Designing an antibody Fv against a DsrE family protein

The target is a DsrE family protein: MSGTADSDVDSLGIVLETADPERAWNAFRLGITALEDGKDVSVFLLGEGVEAEEITDHDEFDVRARMEAFDEAGGQLLACGTCLEIRNSEGSDVCPVSTMSDLLDVVTTSDRVLTIG

The starting Fv, with heavy chain (HC) and light chain (LC) each numbered sequentially: VH: DVQLQESGPSLVKPSQTLSLTCSVTGDSIEFDAWSWIRKFPGNRLEYMGYVNEDGITYYNPSLKSRISITRDTSKNQYYLDLNSVTTEDTATYYCANYKGDYWGQGTLVTVSA VL: DIVLTQSPATLSVTPGNSVSLSCRASQSIHRRLHWYQQKSHESPRLLIKYVKILLSGIPSRFSGSGSGTDFTLSINSVETEDFGMYFCQQAFQHPFTFGGGTKLEIK

Co-folded model of the target and the binder:
């Protein structure tokens, strides 16, 4: 360890497994804050979480707007392709389809990983 | 160890379908994702697409309606079909696992009248 | 698509000397960059994943550094078996893309 824990954490992985509007909205709020703090941030949508990109125009929790802001701030967005296919969804321009191998890489190469289920 | 080998024609006429097979030995293809990559004359590499562990595919938008990647887990093979080829599709075609740590030897496919 | 620009196109080196190969991305790709080696008449070989993680069996004279947009592959004390093409590849967003390559050749 370098002895300065704040300077040692350069990347954050977030696995979003829920389509709950407030929880998904907060996941992207955290992601944006971390990007503005200079961290590399990846968000992987898994299971029900792949539905989060369909949350638009919500009065209090406009998840799609936060996802777009996260993307524009340089965040990496990924979505489980199999999870989308099961739901008869093609994904979106904002969140490209990815694999379990991509999820494994997020989990094993990020300095910190959290799940929001 | 895992080995991949491409097979298929070395010469294809314009407007035809290029069909290649990747045979995998040393491990099952069922639990990994598998890619096709091609190398044009002049050393330019292009990622063409993949099929994942559940048979779900991704295709490079540059190839969108022309490409199909499929698999047959009972034969431990996966396949590339590229429709309506032109001379611009002349390249060495590689199969590889998604992580990229195993590659086939590559097969040169020439598209010529 | 994310463009990766490798420089130089050709690098001539006497065995025993050290070299550095550059890869630059058109936008930040975090640390989602891989390095491949391809010798004549061989398939590509993954050397380094995620900037600095050496694959099993890759000699320790290979190392990688960088983040964001600027990345470097370094080879300390180049050996004769190291000559060939080197490609970087980004794994940040599909379609994954490759650099144009650097040819490492004997001086």
């Amino acid at each position: 360890m370098s002895g300065t824990a704040d300077s040692d954490v350069d990347s954050l992985g977030i696995v979003l497994e829920t389509a709950d509007p407030e929880r998904a909205w907060n996941a992207f709020r955290l992601g944006i804050t971390a990007l503005e703090d200079g961290k590399d941030v990846s968000v992987f949508l898994l299971g029900e979480g792949v539905e989060a990109e369909e949350i638009t125009d919500h009065d209090e929790f406009d998840v799609r707007a936060r996802m777009e802001a996260f993307d524009e701030a340089g965040g990496q967005l990924l979505a489980c392709g199999t999870c989308l296919e099961i739901r008869n969804s093609e994904g979106s321009d904002v969140c490209p389809v990815s694999t379990m191998s991509d999820l494994l890489d997020v989990v094993t190469t990020s300095d910190r990983v959290l799940t929001i289920g | 160890d895992v080995q991949l080998q491409e097979s298929g024609p070395s010469l294809v006429k314009p407007s035809q379908t290029l069909s290649l097979t990747c045979s995998v030995t040393g491990d099952s293809i069922e639990f990994d994702a598998w890619s096709w990559i091609r190398k044009f004359p002049g050393n330019r590499l292009e990622y063409m697409g993949y099929v994942n562990e559940d048979g779900i595919t991704y295709y490079n938008p540059s190839l969108k309606s022309r490409i199909s990647i499929t698999r047959d887990t009972s034969k431990n093979q996966y396949y590339l079909d590229l429709n309506s080829v032109t001379t611009e599709d002349t390249a060495t075609y590689y199969c590889a696992n998604y992580k990229g740590d195993y590659w086939g030897q590559g097969t040169l496919v020439t598209v010529s009248a | 698509d994310i463009v990766l620009t490798q420089s130089p196109a050709t690098l001539s080196v006497t065995p025993g000397n050290s070299v550095s190969l550059s890869c630059r991305a058109s936008q930040s790709i975090h640390r989602r960059l891989h390095w491949y080696q391809q010798k004549s008449h061989e398939s590509p070989r993954l050397l380094i994943k995620y900037v600095k993680i050496l694959l099993s069996g890759i000699p320790s004279r290979f190392s990688g550094s960088g983040s964001g947009t600027d990345f470097t592959l370094s080879i300390n004390s180049v050996e004769t078996e190291d000559f060939g093409m080197y490609f970087c590849q980004q794994a940040f967003q599909h379609p994954f893309t490759f650099g144009g390559g650097t040819k490492l050749e004997i001086k």

All structures and binding outcomes here are computational predictions, and none has been measured.

Following HC Lys99→Arg, the Fv is predicted to bind about as strongly as before. In CDR-H3, the lysine only grazes target Ser101 and Leu104, whereas the arginine forms a salt bridge with Asp105 on a target helix. The new bridge brings no evident advantage, and the starting design remains the baseline.

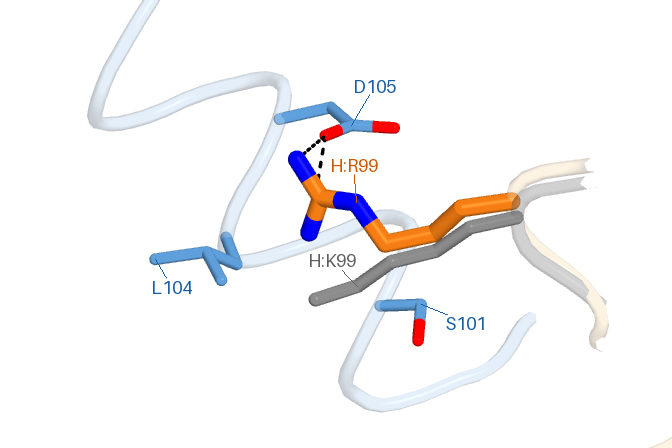
HC Lys99→Arg beside target Ser101, Leu104 and Asp105, with the old side chain gray, the new one orange and target residues blue. The close-ups each come from a single predicted structure, whose polar contacts are dashed; the discussion ignores those that don't recur across predictions.

As a result of HC Tyr98→Thr + LC His30→Tyr, predicted affinity falls sharply. HC Tyr98 in CDR-H3 lies against target Thr99, Ser101 and Asp102 and hydrogen-bonds to Asp102. LC His30 in CDR-L1 touches target Asp40 and Gly75 and hydrogen-bonds to the Gly74 backbone. Threonine is probably too short to stand in for tyrosine, but the variant has no reliable bound model, and neither replacement can be blamed alone.

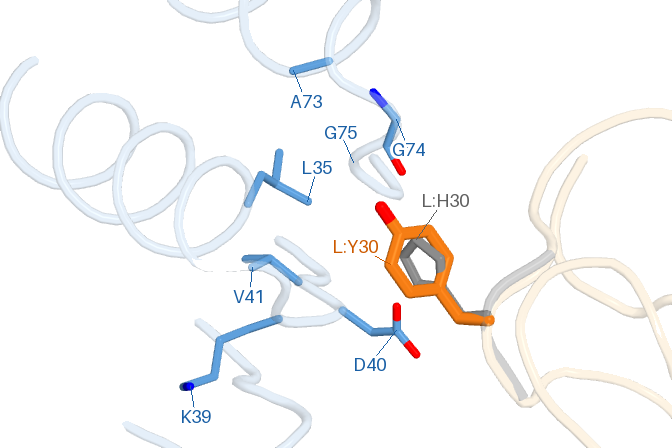
LC His30→Tyr near target Asp40, Gly74 and Gly75, with the variant laid onto the baseline pose.

HC Asn52→Ala + HC Tyr98→His is expected to make the Fv a weaker binder than the baseline. Alanine cannot supply the side-chain hydrogen bond from HC Asn52, in CDR-H2, to target Thr82, and histidine may not reach target Asp102 as tyrosine does. Both explanations are inferences, since the variant cannot be placed with confidence.

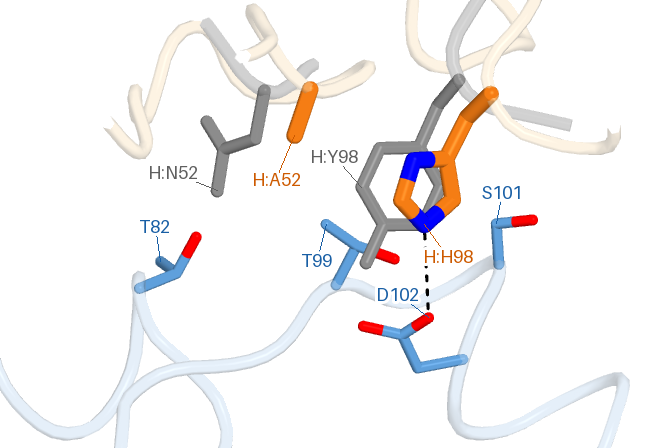
HC Asn52→Ala + HC Tyr98→His with target Thr82, Thr99, Ser101 and Asp102.

The Fv bearing HC Tyr50→His + HC Asp54→Tyr + LC Phe92→Tyr is modelled to stick far less well than the baseline. In CDR-H2, HC Tyr50 rests on target Thr99, and HC Asp54 touches and hydrogen-bonds to target Thr82. LC Phe92 in CDR-L3 lies against target Gln76 and bonds to it through its own backbone. The new contacts are uncertain, though a bulky ring may fit poorly in place of the small aspartate.

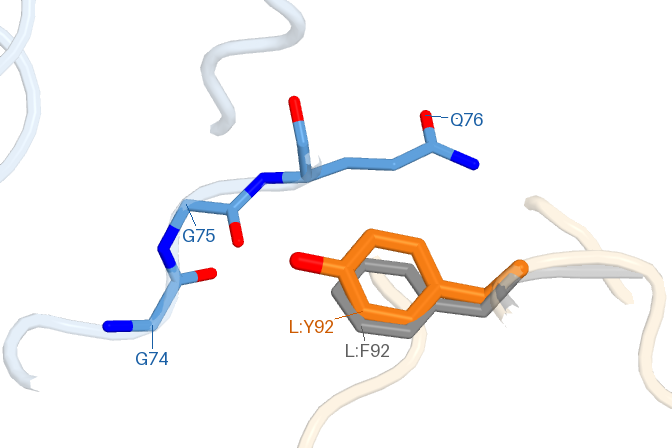
LC Phe92→Tyr near target Gly74, Gly75 and Gln76, with the variant laid onto the baseline pose.

The HC Tyr50→Thr + HC Tyr98→Leu variant is a worse predicted binder than the baseline. It removes both aromatic rings that meet target Thr99, along with the hydroxyl available to target Asp102. Lost packing is a plausible cause, but no dependable pose confirms it.

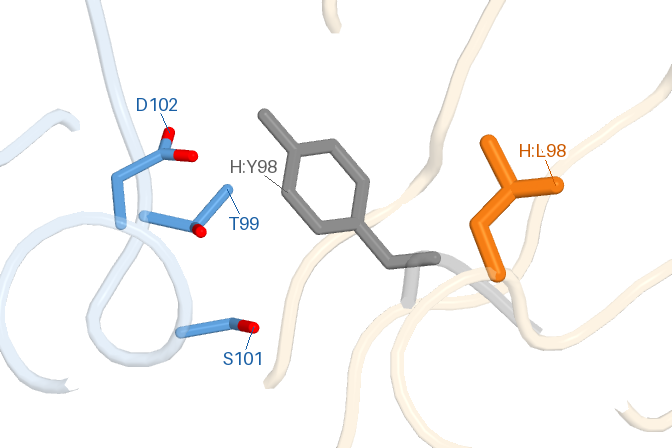
HC Tyr98→Leu near target Thr99, Ser101 and Asp102, with the variant laid onto the baseline pose.

Following HC Lys99→Arg + LC Arg31→Lys + LC Tyr50→Trp, the Fv is predicted to bind more strongly, and this variant becomes the baseline. HC Arg99 again pairs with target Asp105. LC Lys31, like the arginine before it, only brushes target Asp10 and Asp40. In CDR-L2, LC Trp50 keeps the tyrosine's packing against target Asp105 and Thr109 but gives up its hydrogen bond to Asp105. The broader ring may suit this helical surface. Since HC Arg99 alone changes little, the gain presumably needs one or both LC replacements.

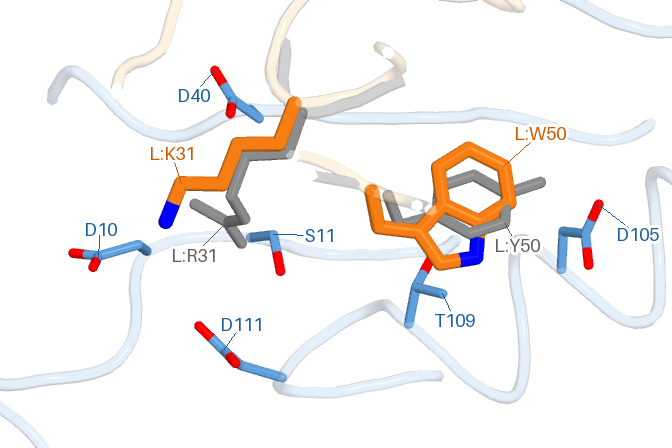
LC Tyr50→Trp + LC Arg31→Lys with target Asp10, Asp40, Asp105 and Thr109.

As a result of HC Asn52→His, computed affinity drops steeply. The asparagine hydrogen-bonds to target Thr82, while the histidine variant finds no convincing bound position. This single replacement suggests that the site needs a compact polar group with the geometry for that bond.

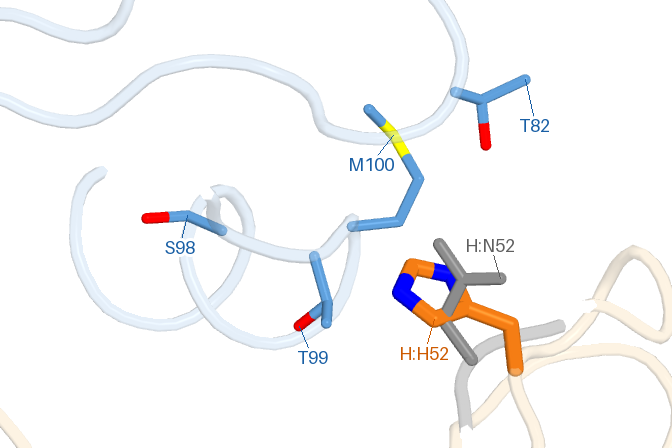
HC Asn52→His with target Thr82, Ser98, Thr99 and Met100.

LC Phe92→Asn is expected to leave binding about as strong as the baseline's, and it is not kept. The phenylalanine's contacts with target Gln76 give way to a faint touch on target Pro96, and the Fv shifts. LC Arg32 loses hydrogen bonds to target Ser42 and Thr109, and LC His30 leaves target Asp40. In exchange, LC His30 packs against target Gly74 and bonds to the Gly75 backbone, while HC Arg99 meets target Ser101. These changes may cancel out.

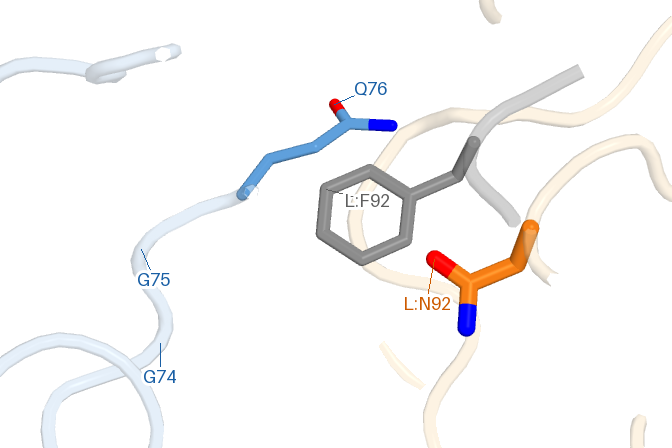
LC Phe92→Asn with target Gly74, Gly75 and Gln76.

The Fv bearing HC Asp54→Thr is modelled to stick less well than the baseline. Both side chains touch and hydrogen-bond to target Thr82, so the contacts do not explain the decline.

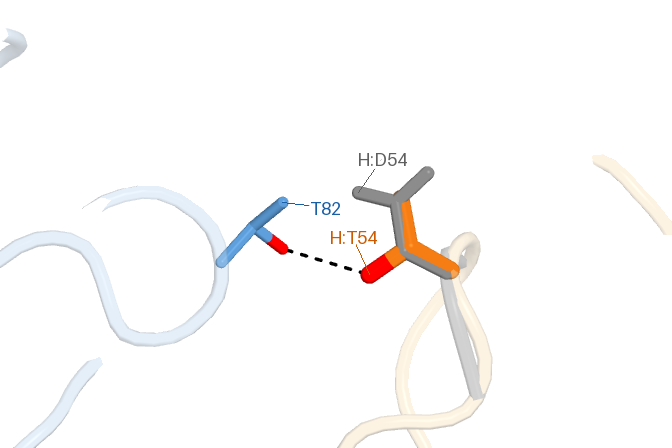
HC Asp54→Thr with target Thr82.

The HC Tyr50→Phe + HC Ile56→Leu + LC His30→Glu variant is predicted to be about as good a binder as the baseline, which stays unchanged. HC Phe50 still rests on target Thr99, suggesting that the hydroxyl is dispensable. HC Leu56 in CDR-H2 keeps contact with target Glu85 and trades Thr82 for Gly81. Where LC His30 engages target Asp40 and the Gly74 to Gln76 stretch, glutamate bonds to the target Val41 backbone and sits against the like-charged Asp40. Any repulsion may be offset as LC Lys31 gains a salt bridge to that aspartate and LC Phe92 meets target Gly75.

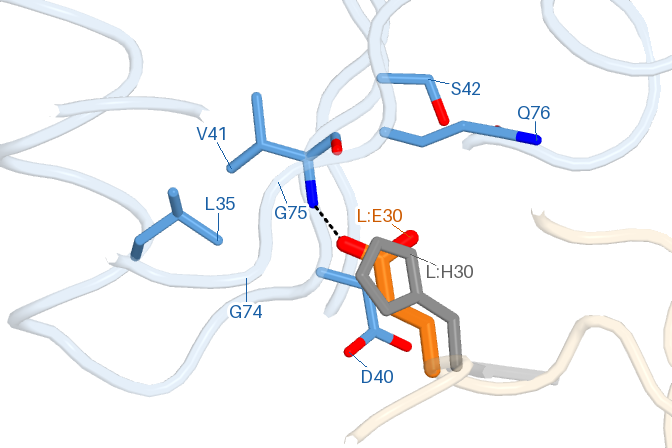
LC His30→Glu with target Asp40, Val41, Gly74, Gly75 and Gln76.

HC Ile56→Tyr + LC Arg32→His + LC Trp50→Ser is expected to make the Fv a far weaker binder. In the baseline, HC Ile56 lies against target Thr82 and Glu85, LC Arg32 in CDR-L1 hydrogen-bonds to target Ser42, Gln76 and Thr109, and LC Trp50 covers target Asp105 and Thr109. The shorter LC side chains probably sacrifice reach and packing, although the pose is unresolved and the effects cannot be separated.

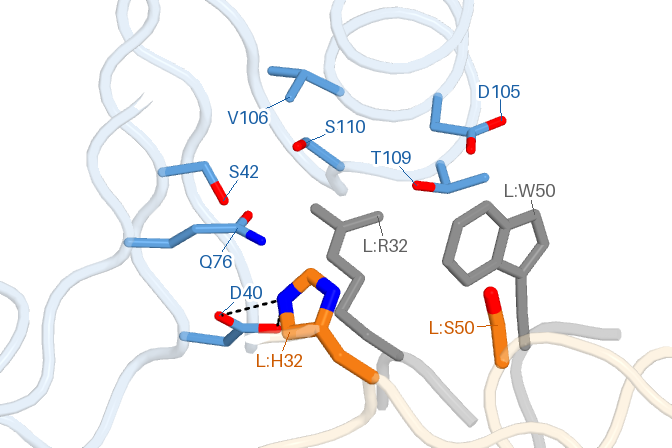
LC Arg32→His + LC Trp50→Ser with target Ser42, Gln76, Asp105 and Thr109.

The Fv bearing HC Asp32→Thr + HC Tyr50→Trp + HC Asn52→His is modelled to stick far less well than the baseline. HC Asp32 in CDR-H1 only skims target Ser101, while HC Tyr50 and HC Asn52 engage target Thr99 and Thr82, respectively. No trustworthy pose emerges. HC His52 is very damaging by itself, so this says little about the other two replacements.

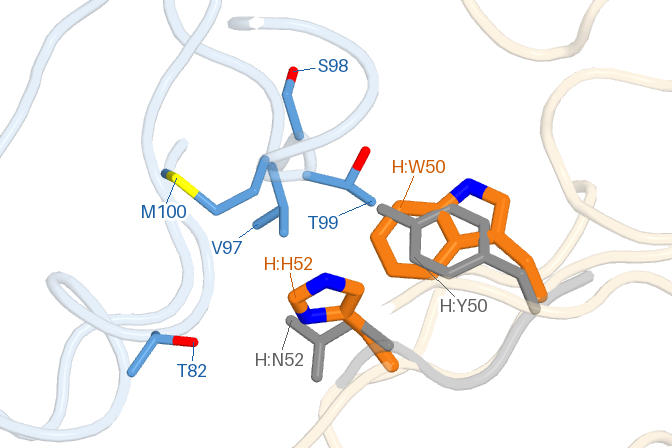
HC Tyr50→Trp + HC Asn52→His with target Thr82, Val97, Thr99 and Met100.

The LC His30→Lys variant is a better predicted binder and becomes the baseline. The histidine touches target Asp40, Gly75 and Gln76 and bonds to the Gly74 backbone. The lysine forms a salt bridge with target Asp71, bonds to the Asp71 and Gly75 backbones, and lies along Gly74 and Gln76. A flexible, positive side chain seems well suited to this acidic spot where a helix gives way to a loop. The pose also shifts, bringing LC Lys31 into a salt bridge with target Asp40 and HC Arg99 against target Ser101, while LC Arg32 loses its hydrogen bonds to target Ser42, Gln76 and Thr109.

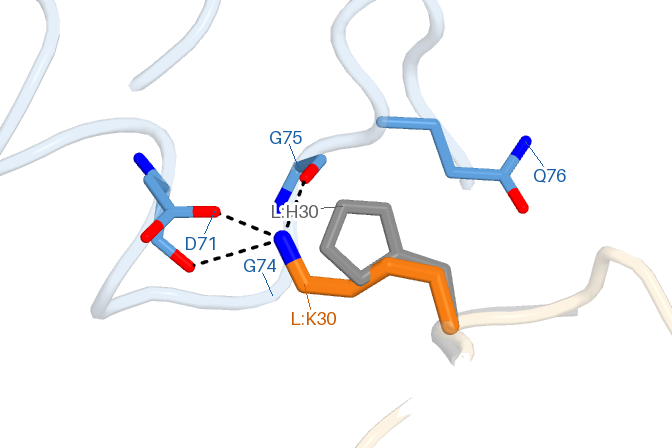
LC His30→Lys with target Asp71, Gly74, Gly75 and Gln76, with the earlier binder laid onto the variant's pose.

Following HC Asp54→Leu + LC Lys49→Ser, the Fv is predicted to bind much more weakly. Leucine's side chain cannot hydrogen-bond to target Thr82 as aspartate's can, and serine cannot replace the salt bridge from the framework residue LC Lys49 to target Asp105. Either loss could matter, and the variant's placement is too uncertain to say more.

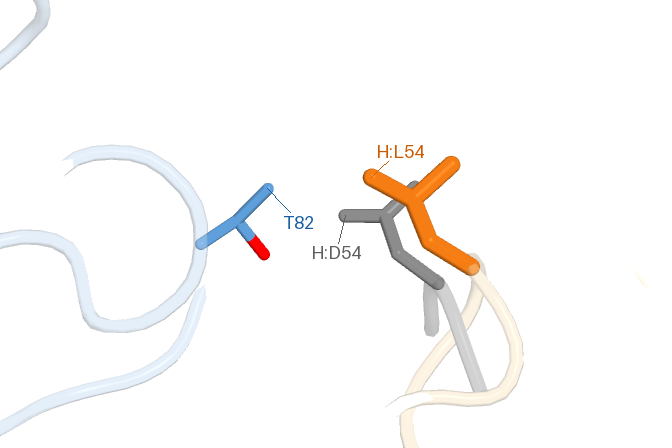
HC Asp54→Leu with target Thr82.

As a result of HC Asp32→Trp + LC Gln93→Lys, computed affinity increases, and both replacements enter the baseline. HC Asp32, which by now hydrogen-bonds to target Ser101, gives way to a ring lying against target Leu104. In CDR-L3, LC Gln93 hardly reaches target Pro96, whereas lysine forms a salt bridge with Asp93 in a target loop. The hydrophobic contact, the charge pair or both may account for the gain.

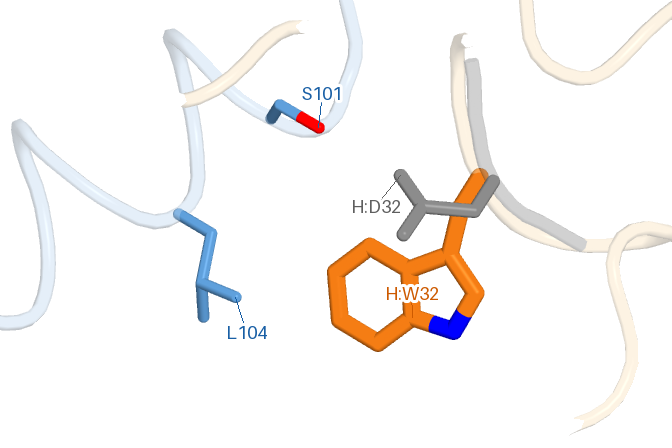
HC Asp32→Trp with target Ser101 and Leu104.

HC Ala33→Leu + HC Asn52→Leu is expected to make the Fv a far weaker binder than the baseline. In CDR-H1, HC Leu33 rests on target Thr99, where alanine only grazes target Ser101. HC Leu52, however, loses the hydrogen bond to target Thr82 and scarcely touches it. HC Asp54 also loses its bond to that threonine, and HC Glu53 its packing and hydrogen bond with target Met100, suggesting a wider disturbance of CDR-H2.

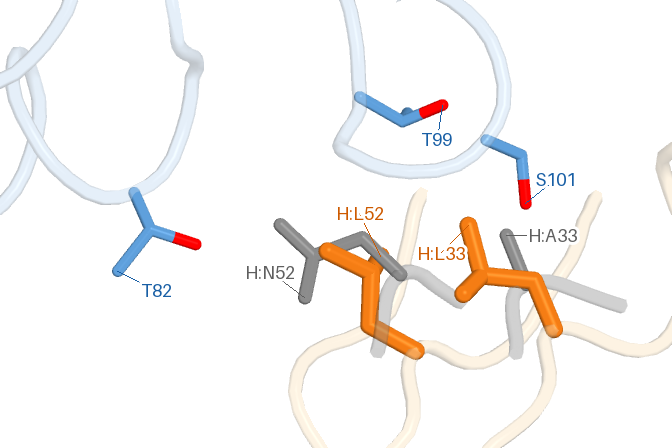
HC Ala33→Leu + HC Asn52→Leu with target Thr82, Thr99 and Ser101.

The best design carries HC Asp32→Trp + HC Lys99→Arg + LC His30→Lys + LC Arg31→Lys + LC Tyr50→Trp + LC Gln93→Lys. It is predicted to bind far better than the start, through a confidently modelled interface.

Its sequence is: VH: DVQLQESGPSLVKPSQTLSLTCSVTGDSIEFWAWSWIRKFPGNRLEYMGYVNEDGITYYNPSLKSRISITRDTSKNQYYLDLNSVTTEDTATYYCANYRGDYWGQGTLVTVSA VL: DIVLTQSPATLSVTPGNSVSLSCRASQSIKKRLHWYQQKSHESPRLLIKWVKILLSGIPSRFSGSGSGTDFTLSINSVETEDFGMYFCQQAFKHPFTFGGGTKLEIK

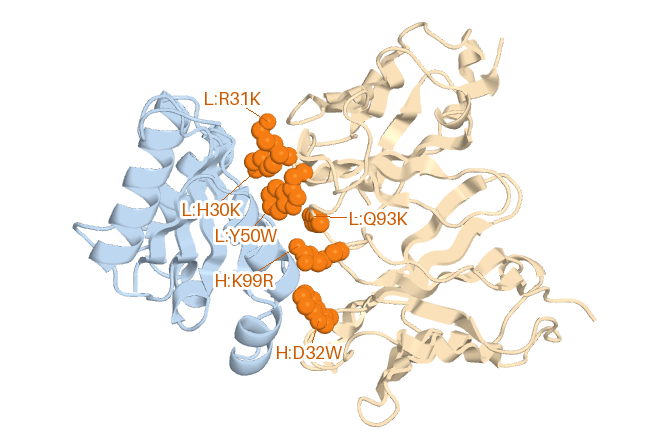
The whole final complex, with the target pale blue, the binder pale orange and side chains that differ from the start as orange spheres.

The predictions favor positive side chains facing the target's aspartates. LC Lys30 pairs with target Asp71, LC Lys31 and LC Lys52 with target Asp40, LC Lys93 with target Asp93, LC Arg32 with target Asp102, and LC Lys49 and HC Arg99 with target Asp105. Only LC Lys30 is shown to help as a single replacement, and HC Arg99 illustrates that an added bridge need not improve predicted binding.

They also favor aromatic rings along the target's Thr99 to Val106 stretch. HC Tyr50 and HC Tyr98 meet target Thr99, with HC Tyr98 also bonding to target Asp102. HC Trp32 covers target Leu104, and LC Trp50 covers target Asp105 and Val106. Around target Thr82, they prefer the small, polar HC Asn52 and HC Asp54.

The clearest thing to avoid is replacing either of those two CDR-H2 residues, since every variant that does so has lower predicted affinity. Shortening HC Tyr98, LC Arg32, LC Lys49 or LC Trp50 also looks unfavorable, though that evidence comes only from combined replacements.